Scientist: The target is a putative pre-16S rRNA nuclease from unclassified Candidatus Peregrinibacteria: MSKILALDYGASRIGVAVSDLRQTVAFPREPLLNNSVWEKDLDQIIQTEQITKIILGNPLNQQGKPSEQSQIVKTLRDKLERELGVTVELIDERYTTVQARRNFNLAKIPTRRQKGLIDSAAAQIMLQMYLDRNN

The starting minibinder is: EKYSIPKTFIYTLTIIDGDKEYDFFILIIKKTIEGKKYLFINILIFIKEIKDPKKSPSLLLSIVIMIDEDGNIHIASQLLDDKGKILYEKGFQ

Structure prediction before any mutation:
Amino acid sequence: MSKILALDYGASRIGVAVSDLRQTVAFPREPLLNNSVWEKDLDQIIQTEQITKIILGNPLNQQGKPSEQSQIVKTLRDKLERELGVTVELIDERYTTVQARRNFNLAKIPTRRQKGLIDSAAAQIMLQMYLDRNN
Amino acid sequence: EKYSIPKTFIYTLTIIDGDKEYDFFILIIKKTIEGKKYLFINILIFIKEIKDPKKSPSLLLSIVIMIDEDGNIHIASQLLDDKGKILYEKGFQ
């Protein structure tokens, strides 16, 4: 089998998670910065981990209607499929949204990297639910 | 069907050994989805070459601990090289 990657796309940070080869476990990864080269960095991950499918969170509001971010995500899905040659499936984020909390032991403001890893844990949950539904 | 807001906890520890810096991240996520409770405990260890500050840290080891609704504990792990290639992995046990 091949691996599945999940993206939690945000304006500044992009959470990343990947499955194992048997598609049973979601592992969080180093997040990406939403900068001018993030798609090239993603393509590197795709090649290194032999990813054939990306799931991409679709941020709907609580009534199941598209948000402003949802339009950005739909455009992104089409671009990634075209340019990276992988299948991209949108997943409803209403059930996977993770709100960061300040429950850090040291009572410190999280760094940008720590915030990105929390975003990757959100991508992990979304991917794990997808894997559980499709096994 | 009630949603609960997930609770996320992150703890970090840095250990320096010779020319290597090891960053430990413990990420704990709780989520209730369609009445089922999921608990994930992630242990991520990143390694960085101290003498090359331009090189980004690389993920060395990832451990996922999932506690399902029934309280069963499932552990999986991946060991990676500095280019992100899997050197060893073990799925849920």
């Amino acid at each position: 089998m091949s691996k599945i990657l999940a993206l939690d796309y945000g304006a500044s940070r992009i959470g990343v998670a990947v499955s194992d080869l048997r598609q049973t476990v979601a592992f969080p990864r180093e997040p990406l910065l939403n900068n001018s080269v993030w798609e090239k960095d993603l393509d590197q991950i795709i090649q290194t981990e032999q990813i054939t499918k990306i799931i991409l969170g679709n941020p709907l509001n609580q009534q199941g209607k598209p948000s402003e971010q949802s339009q950005i995500v739909k455009t992104l899905r089409d671009k990634l499929e075209r340019e990276l040659g992988v299948t991209v499936e949108l997943i409803d984020e209403r059930y996977t949204t993770v709100q960061a909390r300040r429950n850090f032991n040291l009572a410190k403001i999280p760094t940008r990297r720590q915030k990105g890893l929390i975003d990757s844990a959100a991508a992990q949950i979304m991917l794990q639910m997808y894997l559980d539904r499709n096994n | 069907e009630k949603y609960s807001i997930p609770k996320t906890f992150i703890y970090t520890l840095t250990i320096i050994d010779g020319d290597k810096e090891y960053d430990f991240f413990i990420l704990i996520i709780k989520k209730t989805i369609e009445g089922k409770k999921y608990l994930f405990i992630n242990i991520l260890i990143f390694i960085k070459e101290i003498k090359d500050p331009k090189k980004s840290p690389s993920l060395l080891l990832s451990i996922v601990i999932m506690i399902d609704e029934d309280g069963n504990i499932h552990i999986a792990s991946q060991l990676l090289d500095d280019k992100g290639k899997i050197l060893y992995e073990k799925g849920f046990q």

What is the site like?

Colleague: The binder's strands lie against the target's helical surface from Arg113 to Met129 and the stretch from Val25 to Glu30. Every structure and binding effect here is a computational prediction, not a measurement.

Scientist: What happens when binder tyrosine 3 goes to histidine and aspartate 70 to lysine?

Colleague: That is a predicted gain, and both swaps carry forward. Both sit in loops. Tyr3 rests on the target's Tyr95, while His3 has no steady partner in this model, nor does either residue at position 70. The contacts don't explain the improvement.

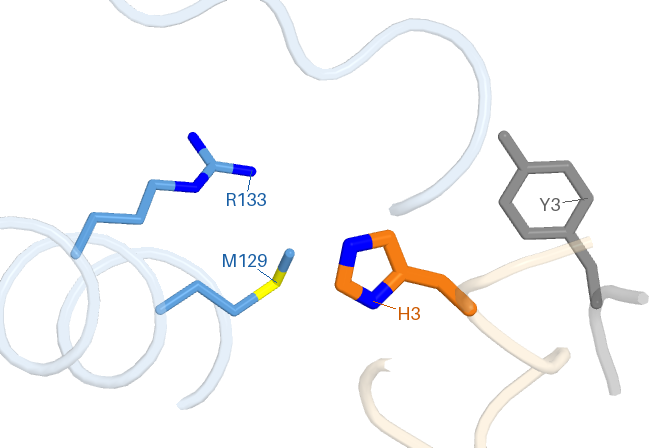
Tyrosine 3 to histidine near target Met129 and Arg133, with the old binder overlaid on the new pose, the old side chain gray, the new orange and target residues blue. The close-ups each come from a single predicted structure, whose polar contacts are dashed; the discussion ignores those that don't recur across predictions.

Scientist: Starting each trial from the best design so far, how about lysine 7 to arginine, phenylalanine 25 to tryptophan and lysine 90 to proline?

Colleague: This is expected to be a weaker binder. Phe25, in strand 2, lies against the target's Arg113, Gln114 and Leu117. Tryptophan loses Arg113, and binder Ile10 and Thr12 leave Gln114, perhaps displaced by the larger ring. Arg7 also sits near the target's like-charged Arg101, and Pro90 loses a faint contact with target Phe27.

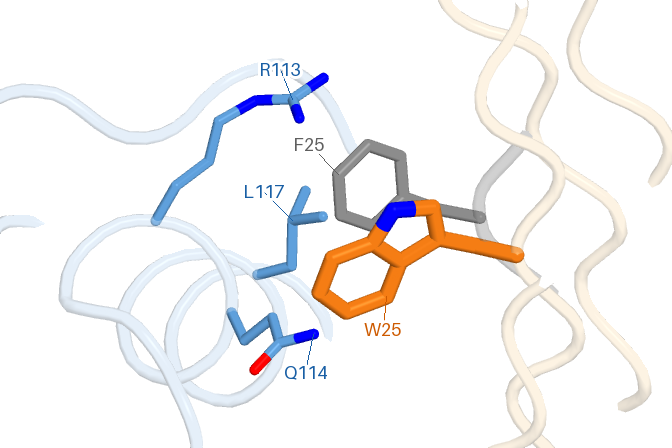
Phenylalanine 25 to tryptophan, with target Arg113, Gln114 and Leu117.

Scientist: And proline 6 to leucine, phenylalanine 25 to tyrosine and phenylalanine 46 to isoleucine?

Colleague: A large predicted loss, with no reliable placement on the target. In the best design so far, loop residue Pro6 touches target Ile125 and makes a backbone hydrogen bond to Asn103. Both phenylalanines cover target Arg113 and Leu117, so altering them together may disrupt that shared patch.

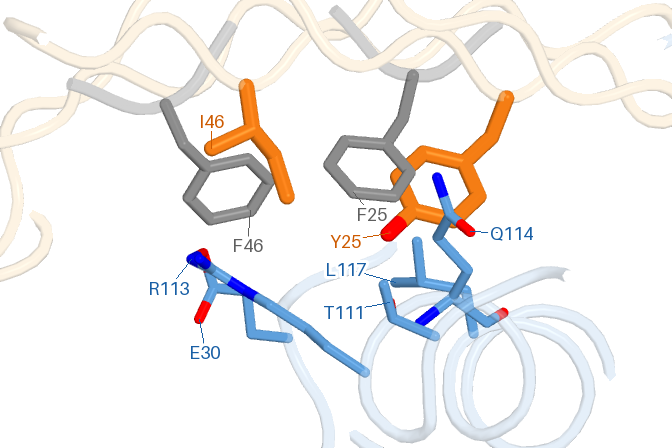
Phenylalanine 25 to tyrosine and phenylalanine 46 to isoleucine, with target Glu30, Arg113, Gln114 and Leu117.

Scientist: What about aspartate 23 to glutamine, alanine 76 to arginine and leucine 80 to glutamine?

Colleague: They are computed to be strongly unfavorable, leaving the binder's position uncertain. Glutamine lacks the charge for Asp23's salt bridge to target Arg113. Ala76, in strand 5, fits against the target's Val25 and Phe27, where a long, charged arginine probably suits poorly. Leu80 only grazes target Arg29.

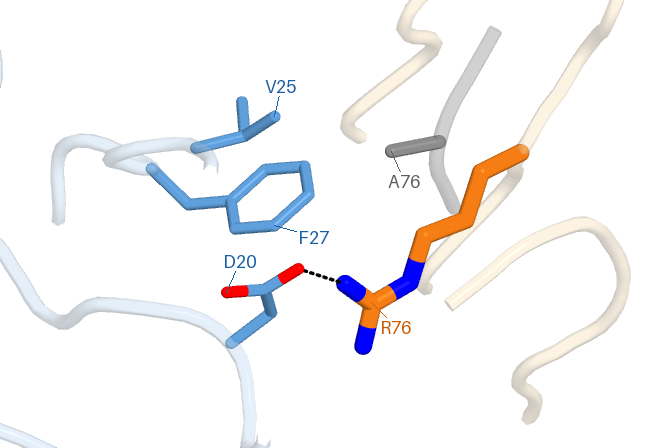
Alanine 76 to arginine, with target Asp20, Val25 and Phe27.

Scientist: Suppose glutamine 78 goes to glutamate and phenylalanine 92 to leucine.

Colleague: That gives a predicted loss. In strand 5, Glu78 stays on target Phe27 and turns a hydrogen bond with Arg29 into a salt bridge. But Leu92, in the terminal loop, loses phenylalanine's hold on target Thr24 and Val25, and binder Glu89 loses its hydrogen bond to the target's Leu21 backbone. Those losses may outweigh the new charge pair.

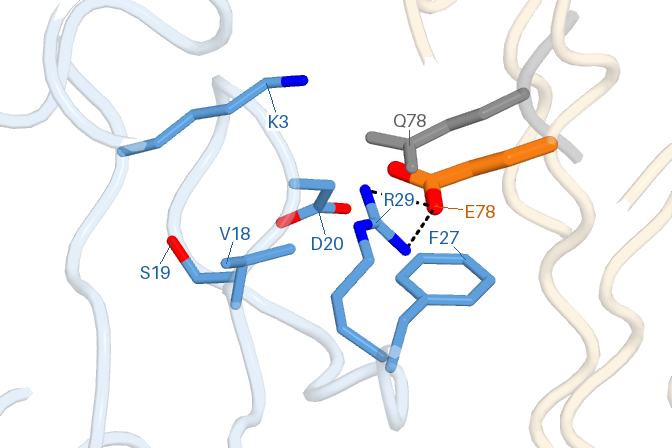
Glutamine 78 to glutamate, with target Lys3, Asp20, Phe27 and Arg29.

Scientist: How do phenylalanine 25 to aspartate, isoleucine 29 to phenylalanine and asparagine 42 to histidine fare?

Colleague: The design is expected to be a much weaker binder, and no dependable complex emerges. Aspartate puts a charge where Phe25 covers target Leu117. The other swaps bring rings to places where Ile29 fits against target Ala121 and Ile125, and Asn42 touches Pro28 and hydrogen-bonds to Gln124. Any could be responsible.

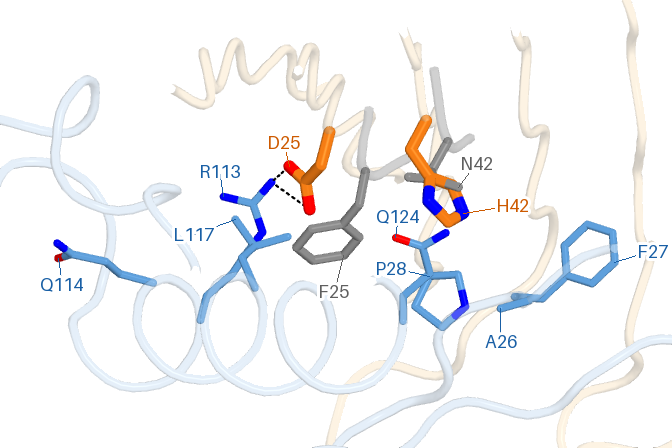
Phenylalanine 25 to aspartate and asparagine 42 to histidine, with target Pro28, Arg113, Leu117 and Gln124.

Scientist: And isoleucine 5 to valine, leucine 27 to valine and serine 77 to phenylalanine?

Colleague: The predicted loss is large. Leu27, in strand 2, reaches the target's nonpolar Leu117 and Ile118, whereas the shorter valine just brushes Ala121, which may leave a gap. Val5 settles against target Gln99, position 77 still only skims target Phe27, and binder Glu89 loses its salt bridge to target Lys3.

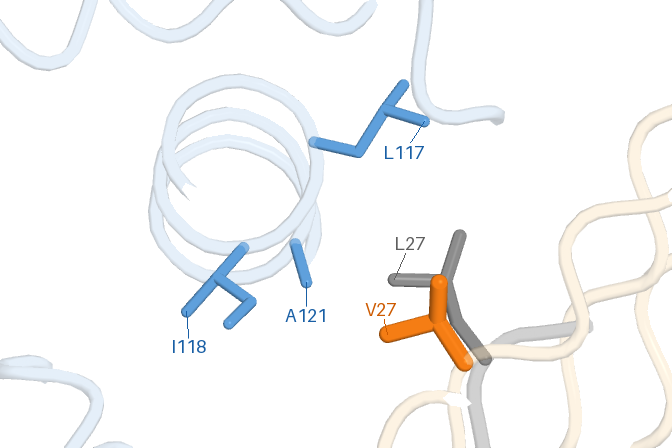
Leucine 27 to valine, with target Leu117, Ile118 and Ala121.

Scientist: What of leucine 27 to tyrosine, alanine 76 to aspartate and leucine 80 to phenylalanine?

Colleague: This set is computed to be highly unfavorable, and its placement is unresolved. Tyrosine is bulkier and more polar than Leu27, so the patch at target Leu117 and Ile118 may need leucine's particular fit. Aspartate would also put a charge against target Val25 and Phe27. Leu80 has little contact to lose.

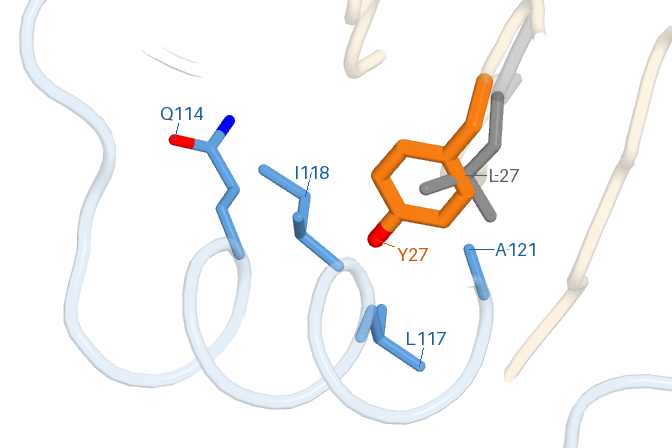
Leucine 27 to tyrosine, overlaid on the earlier pose, with target Gln114, Leu117, Ile118 and Ala121.

Scientist: How about serine 77 to tyrosine with glutamine 78 to isoleucine?

Colleague: A much weaker binder is expected, with no trustworthy pose. Isoleucine cannot make Gln78's hydrogen bond to target Arg29. Its neighbour Ser77 hardly meets the target, so a large ring there might instead disturb the binder itself.

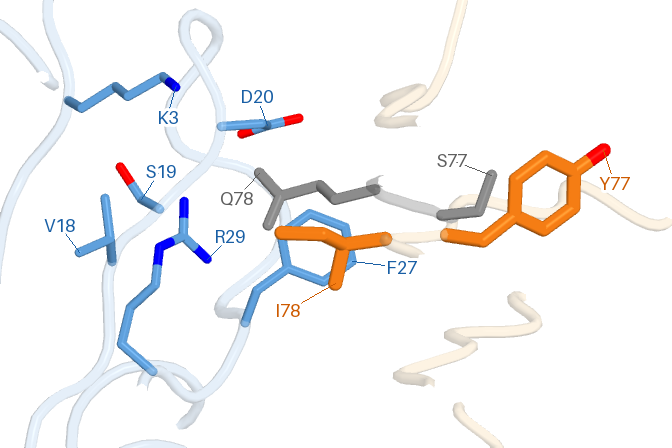
Glutamine 78 to isoleucine and serine 77 to tyrosine, with target Asp20, Phe27 and Arg29.

Scientist: And histidine 3 to tryptophan, isoleucine 10 to tyrosine and alanine 76 to valine?

Colleague: They bring a large predicted loss, with the complex left uncertain. Ile10, in strand 1, nestles against target Gln114 and Ile118, and Ala76 against Val25 and Phe27. Both sites may lack room for more bulk. His3 has no steady contact to give up.

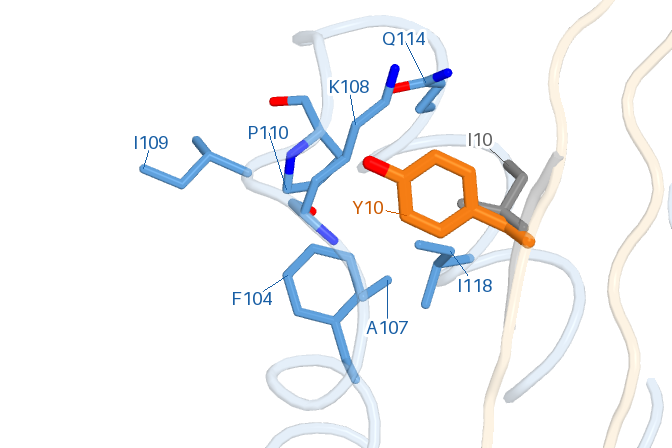
Isoleucine 10 to tyrosine, overlaid on the earlier pose, with target Phe104, Pro110, Gln114 and Ile118.

Scientist: What do phenylalanine 46 to leucine and phenylalanine 92 to tyrosine do?

Colleague: The pair is computed to be strongly unfavorable, and the binder finds no convincing position. Leucine removes the flat ring that strand 3 lays against target Glu30, Arg113 and Leu117. Tyrosine adds a hydroxyl to the ring lying on target Thr24 and Val25. Either may spoil a close fit.

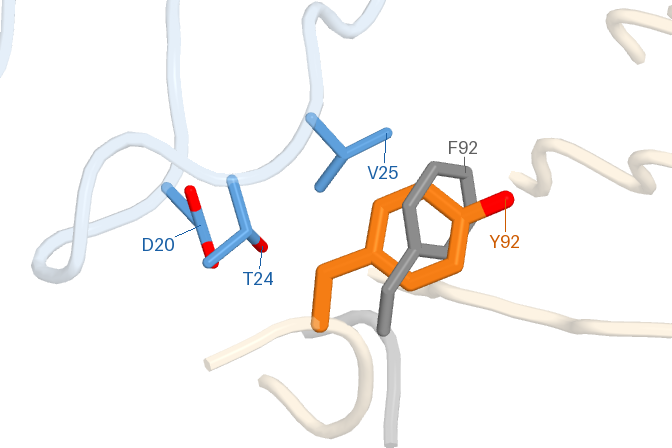
Phenylalanine 92 to tyrosine, overlaid on the earlier pose, with target Asp20, Thr24 and Val25.

Scientist: Take isoleucine 10 to tyrosine, asparagine 42 to phenylalanine and serine 77 to valine.

Colleague: That is expected to be a far weaker binder, with no credible pose. Tyr10 may again crowd target Gln114 and Ile118, though it is never tried alone. In strand 3, phenylalanine cannot supply Asn42's hydrogen bond to target Gln124. Ser77 is peripheral to the interface.

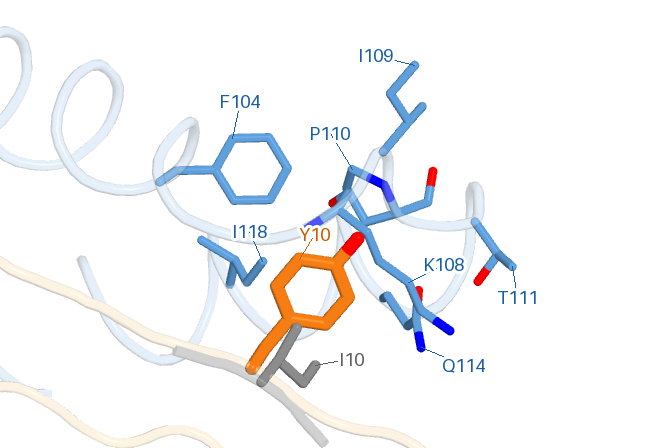
Isoleucine 10 to tyrosine, overlaid on the earlier pose, with target Pro110, Thr111, Gln114 and Ile118.

Scientist: And phenylalanine 46 to isoleucine with leucine 59 to glutamate?

Colleague: A large predicted loss, and the binder sits differently. Ile46 loses target Arg113 and only skims Glu30 and Leu117, again suggesting that the ring matters. In strand 4, Leu59 grazes target Arg29, but Glu59 forms no steady contact despite its opposite charge.

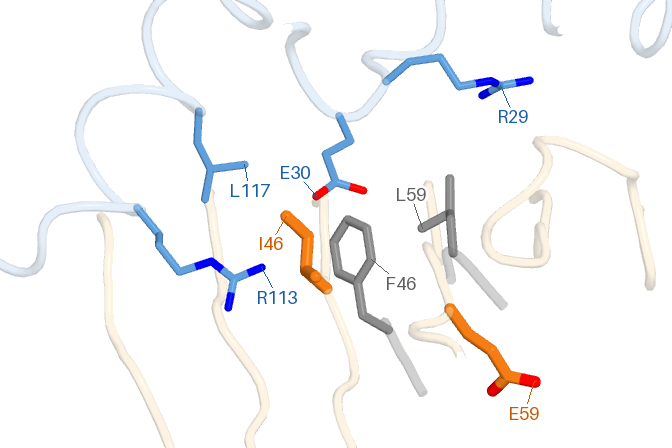
Phenylalanine 46 to isoleucine and leucine 59 to glutamate, with target Arg29, Glu30, Arg113 and Leu117.

Scientist: What about aspartate 17 to lysine, lysine 31 to alanine and lysine 54 to serine?

Colleague: This is expected to be a much stronger binder, and all three swaps carry forward. In strand 2, Ala31 gives up lysine's contact with target Ile125, while binder Tyr38 now lies against Ile125 and Gln128. Ile10 gains target Leu117, though Phe25 loses Gln114. Removing a long, charged side chain may let the tyrosine cover a nonpolar spot. Positions 17 and 54 have no steady target contact before or after, but no swap can take sole credit.

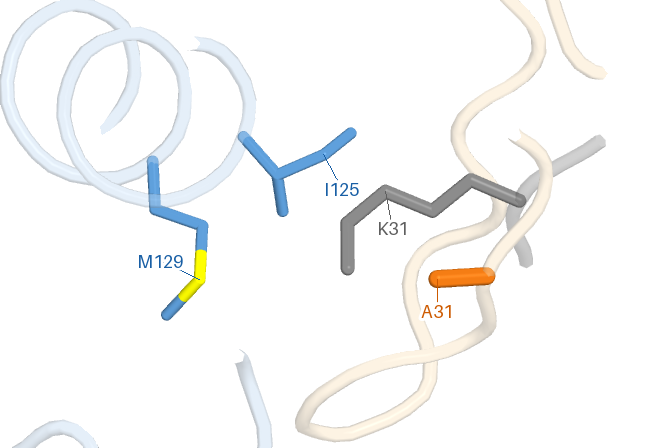
Lysine 31 to alanine, with target Ile125 and Met129.

Scientist: From there, how do lysine 7 to glutamate and asparagine 42 to glycine compare?

Colleague: They are computed to be strongly unfavorable. Glycine loses Asn42's contact with target Pro28 and its hydrogen bond to Gln124. Binder Leu27 also leaves target Leu117 and Ile118, and Thr12 loses its hydrogen bond to Gln114. Position 7 makes only glancing contact either way, so Asn42 is the likelier anchor.

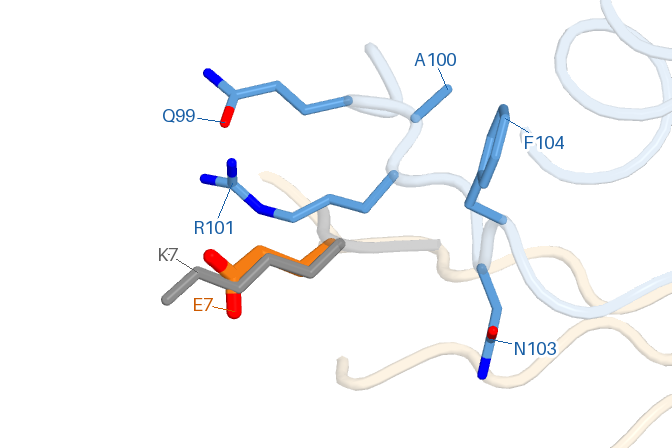
Lysine 7 to glutamate, with target Gln99, Arg101 and Asn103.

Scientist: And lysine 7 to arginine with isoleucine 10 to tryptophan?

Colleague: The result is a predicted loss. Trp10 lies on target Pro110 instead of Gln114 and Leu117, while Arg7 only brushes the target's loop. Despite some new packing elsewhere, binder Asp23 loses its salt bridge to target Arg113 and Thr12 its hydrogen bond to Gln114. As with tyrosine, a ring may not fit isoleucine's place.

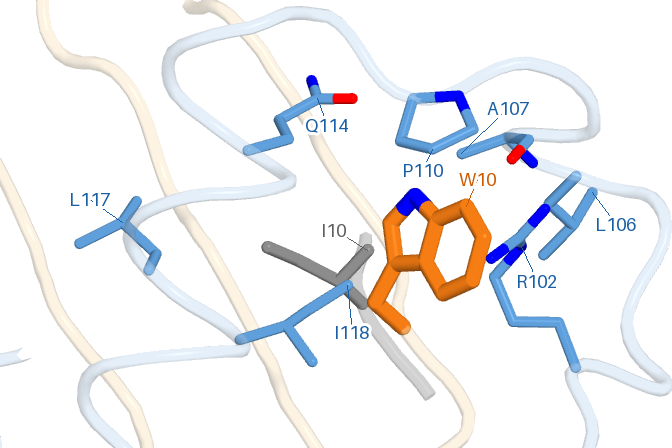
Isoleucine 10 to tryptophan, with target Pro110, Gln114, Leu117 and Ile118.

Scientist: How about serine 62 to glutamate and isoleucine 86 to methionine?

Colleague: A weaker binder is expected. In strand 4, Glu62 presses on target Phe27 and Pro28, which serine only grazes, and adds a salt bridge to Arg29. Loop position 86 stays marginal. However, binder Ile10 leaves target Gln114 and Leu117, and Thr12's hydrogen bond goes, so the new contacts may come at the expense of the fit elsewhere.

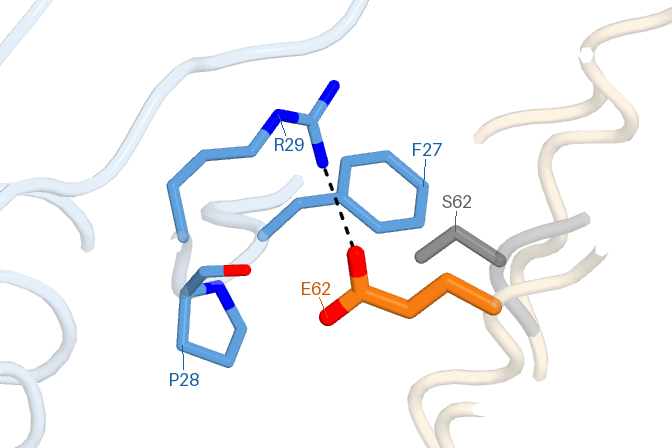
Serine 62 to glutamate, with target Phe27, Pro28 and Arg29.

Scientist: Which design is best overall?

Colleague: The one carrying His3, Lys17, Ala31, Ser54 and Lys70. It is expected to be a much stronger binder than the start, with a confidently modelled interface.

Its sequence is: EKHSIPKTFIYTLTIIKGDKEYDFFILIIKATIEGKKYLFINILIFIKEIKDPSKSPSLLLSIVIMIDEKGNIHIASQLLDDKGKILYEKGFQ

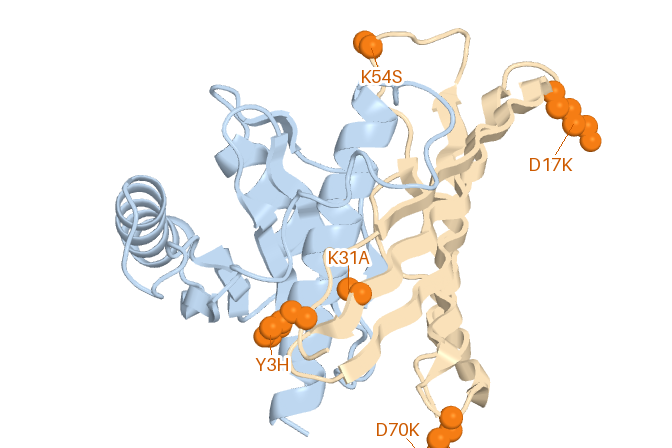
The final complex, with the target pale blue, the binder pale orange and side chains that differ from the start as orange spheres.

Scientist: So what does this target want from a binder?

Colleague: The predictions favor a closely fitted nonpolar face, although grouped swaps make each position's role an inference. Binder Ile10, Phe25, Leu27 and Ile29 cover the target's helical surface from Arg113 to Ile125, with Phe46 alongside. Tyr38 and Phe40 cover target Ile125 and Gln128, with a small residue at binder position 31. Binder Val64, Ala76 and Phe92 meet target Val25, the first two also touching Phe27.

Polar partners complete the fit: binder Asp23 with target Arg113, Thr12 with Gln114, Asn42 with Gln124 and Gln78 with Arg29. At the edge, binder Glu34 and Lys36 pair with target Arg133 and Asp132.

The predictions disfavor rings at binder position 10, anything larger than alanine at 76, and replacing Phe25, Leu27, Asn42, Phe46 or Phe92. They also argue against adding a salt bridge to target Arg29 when established contacts are lost in exchange.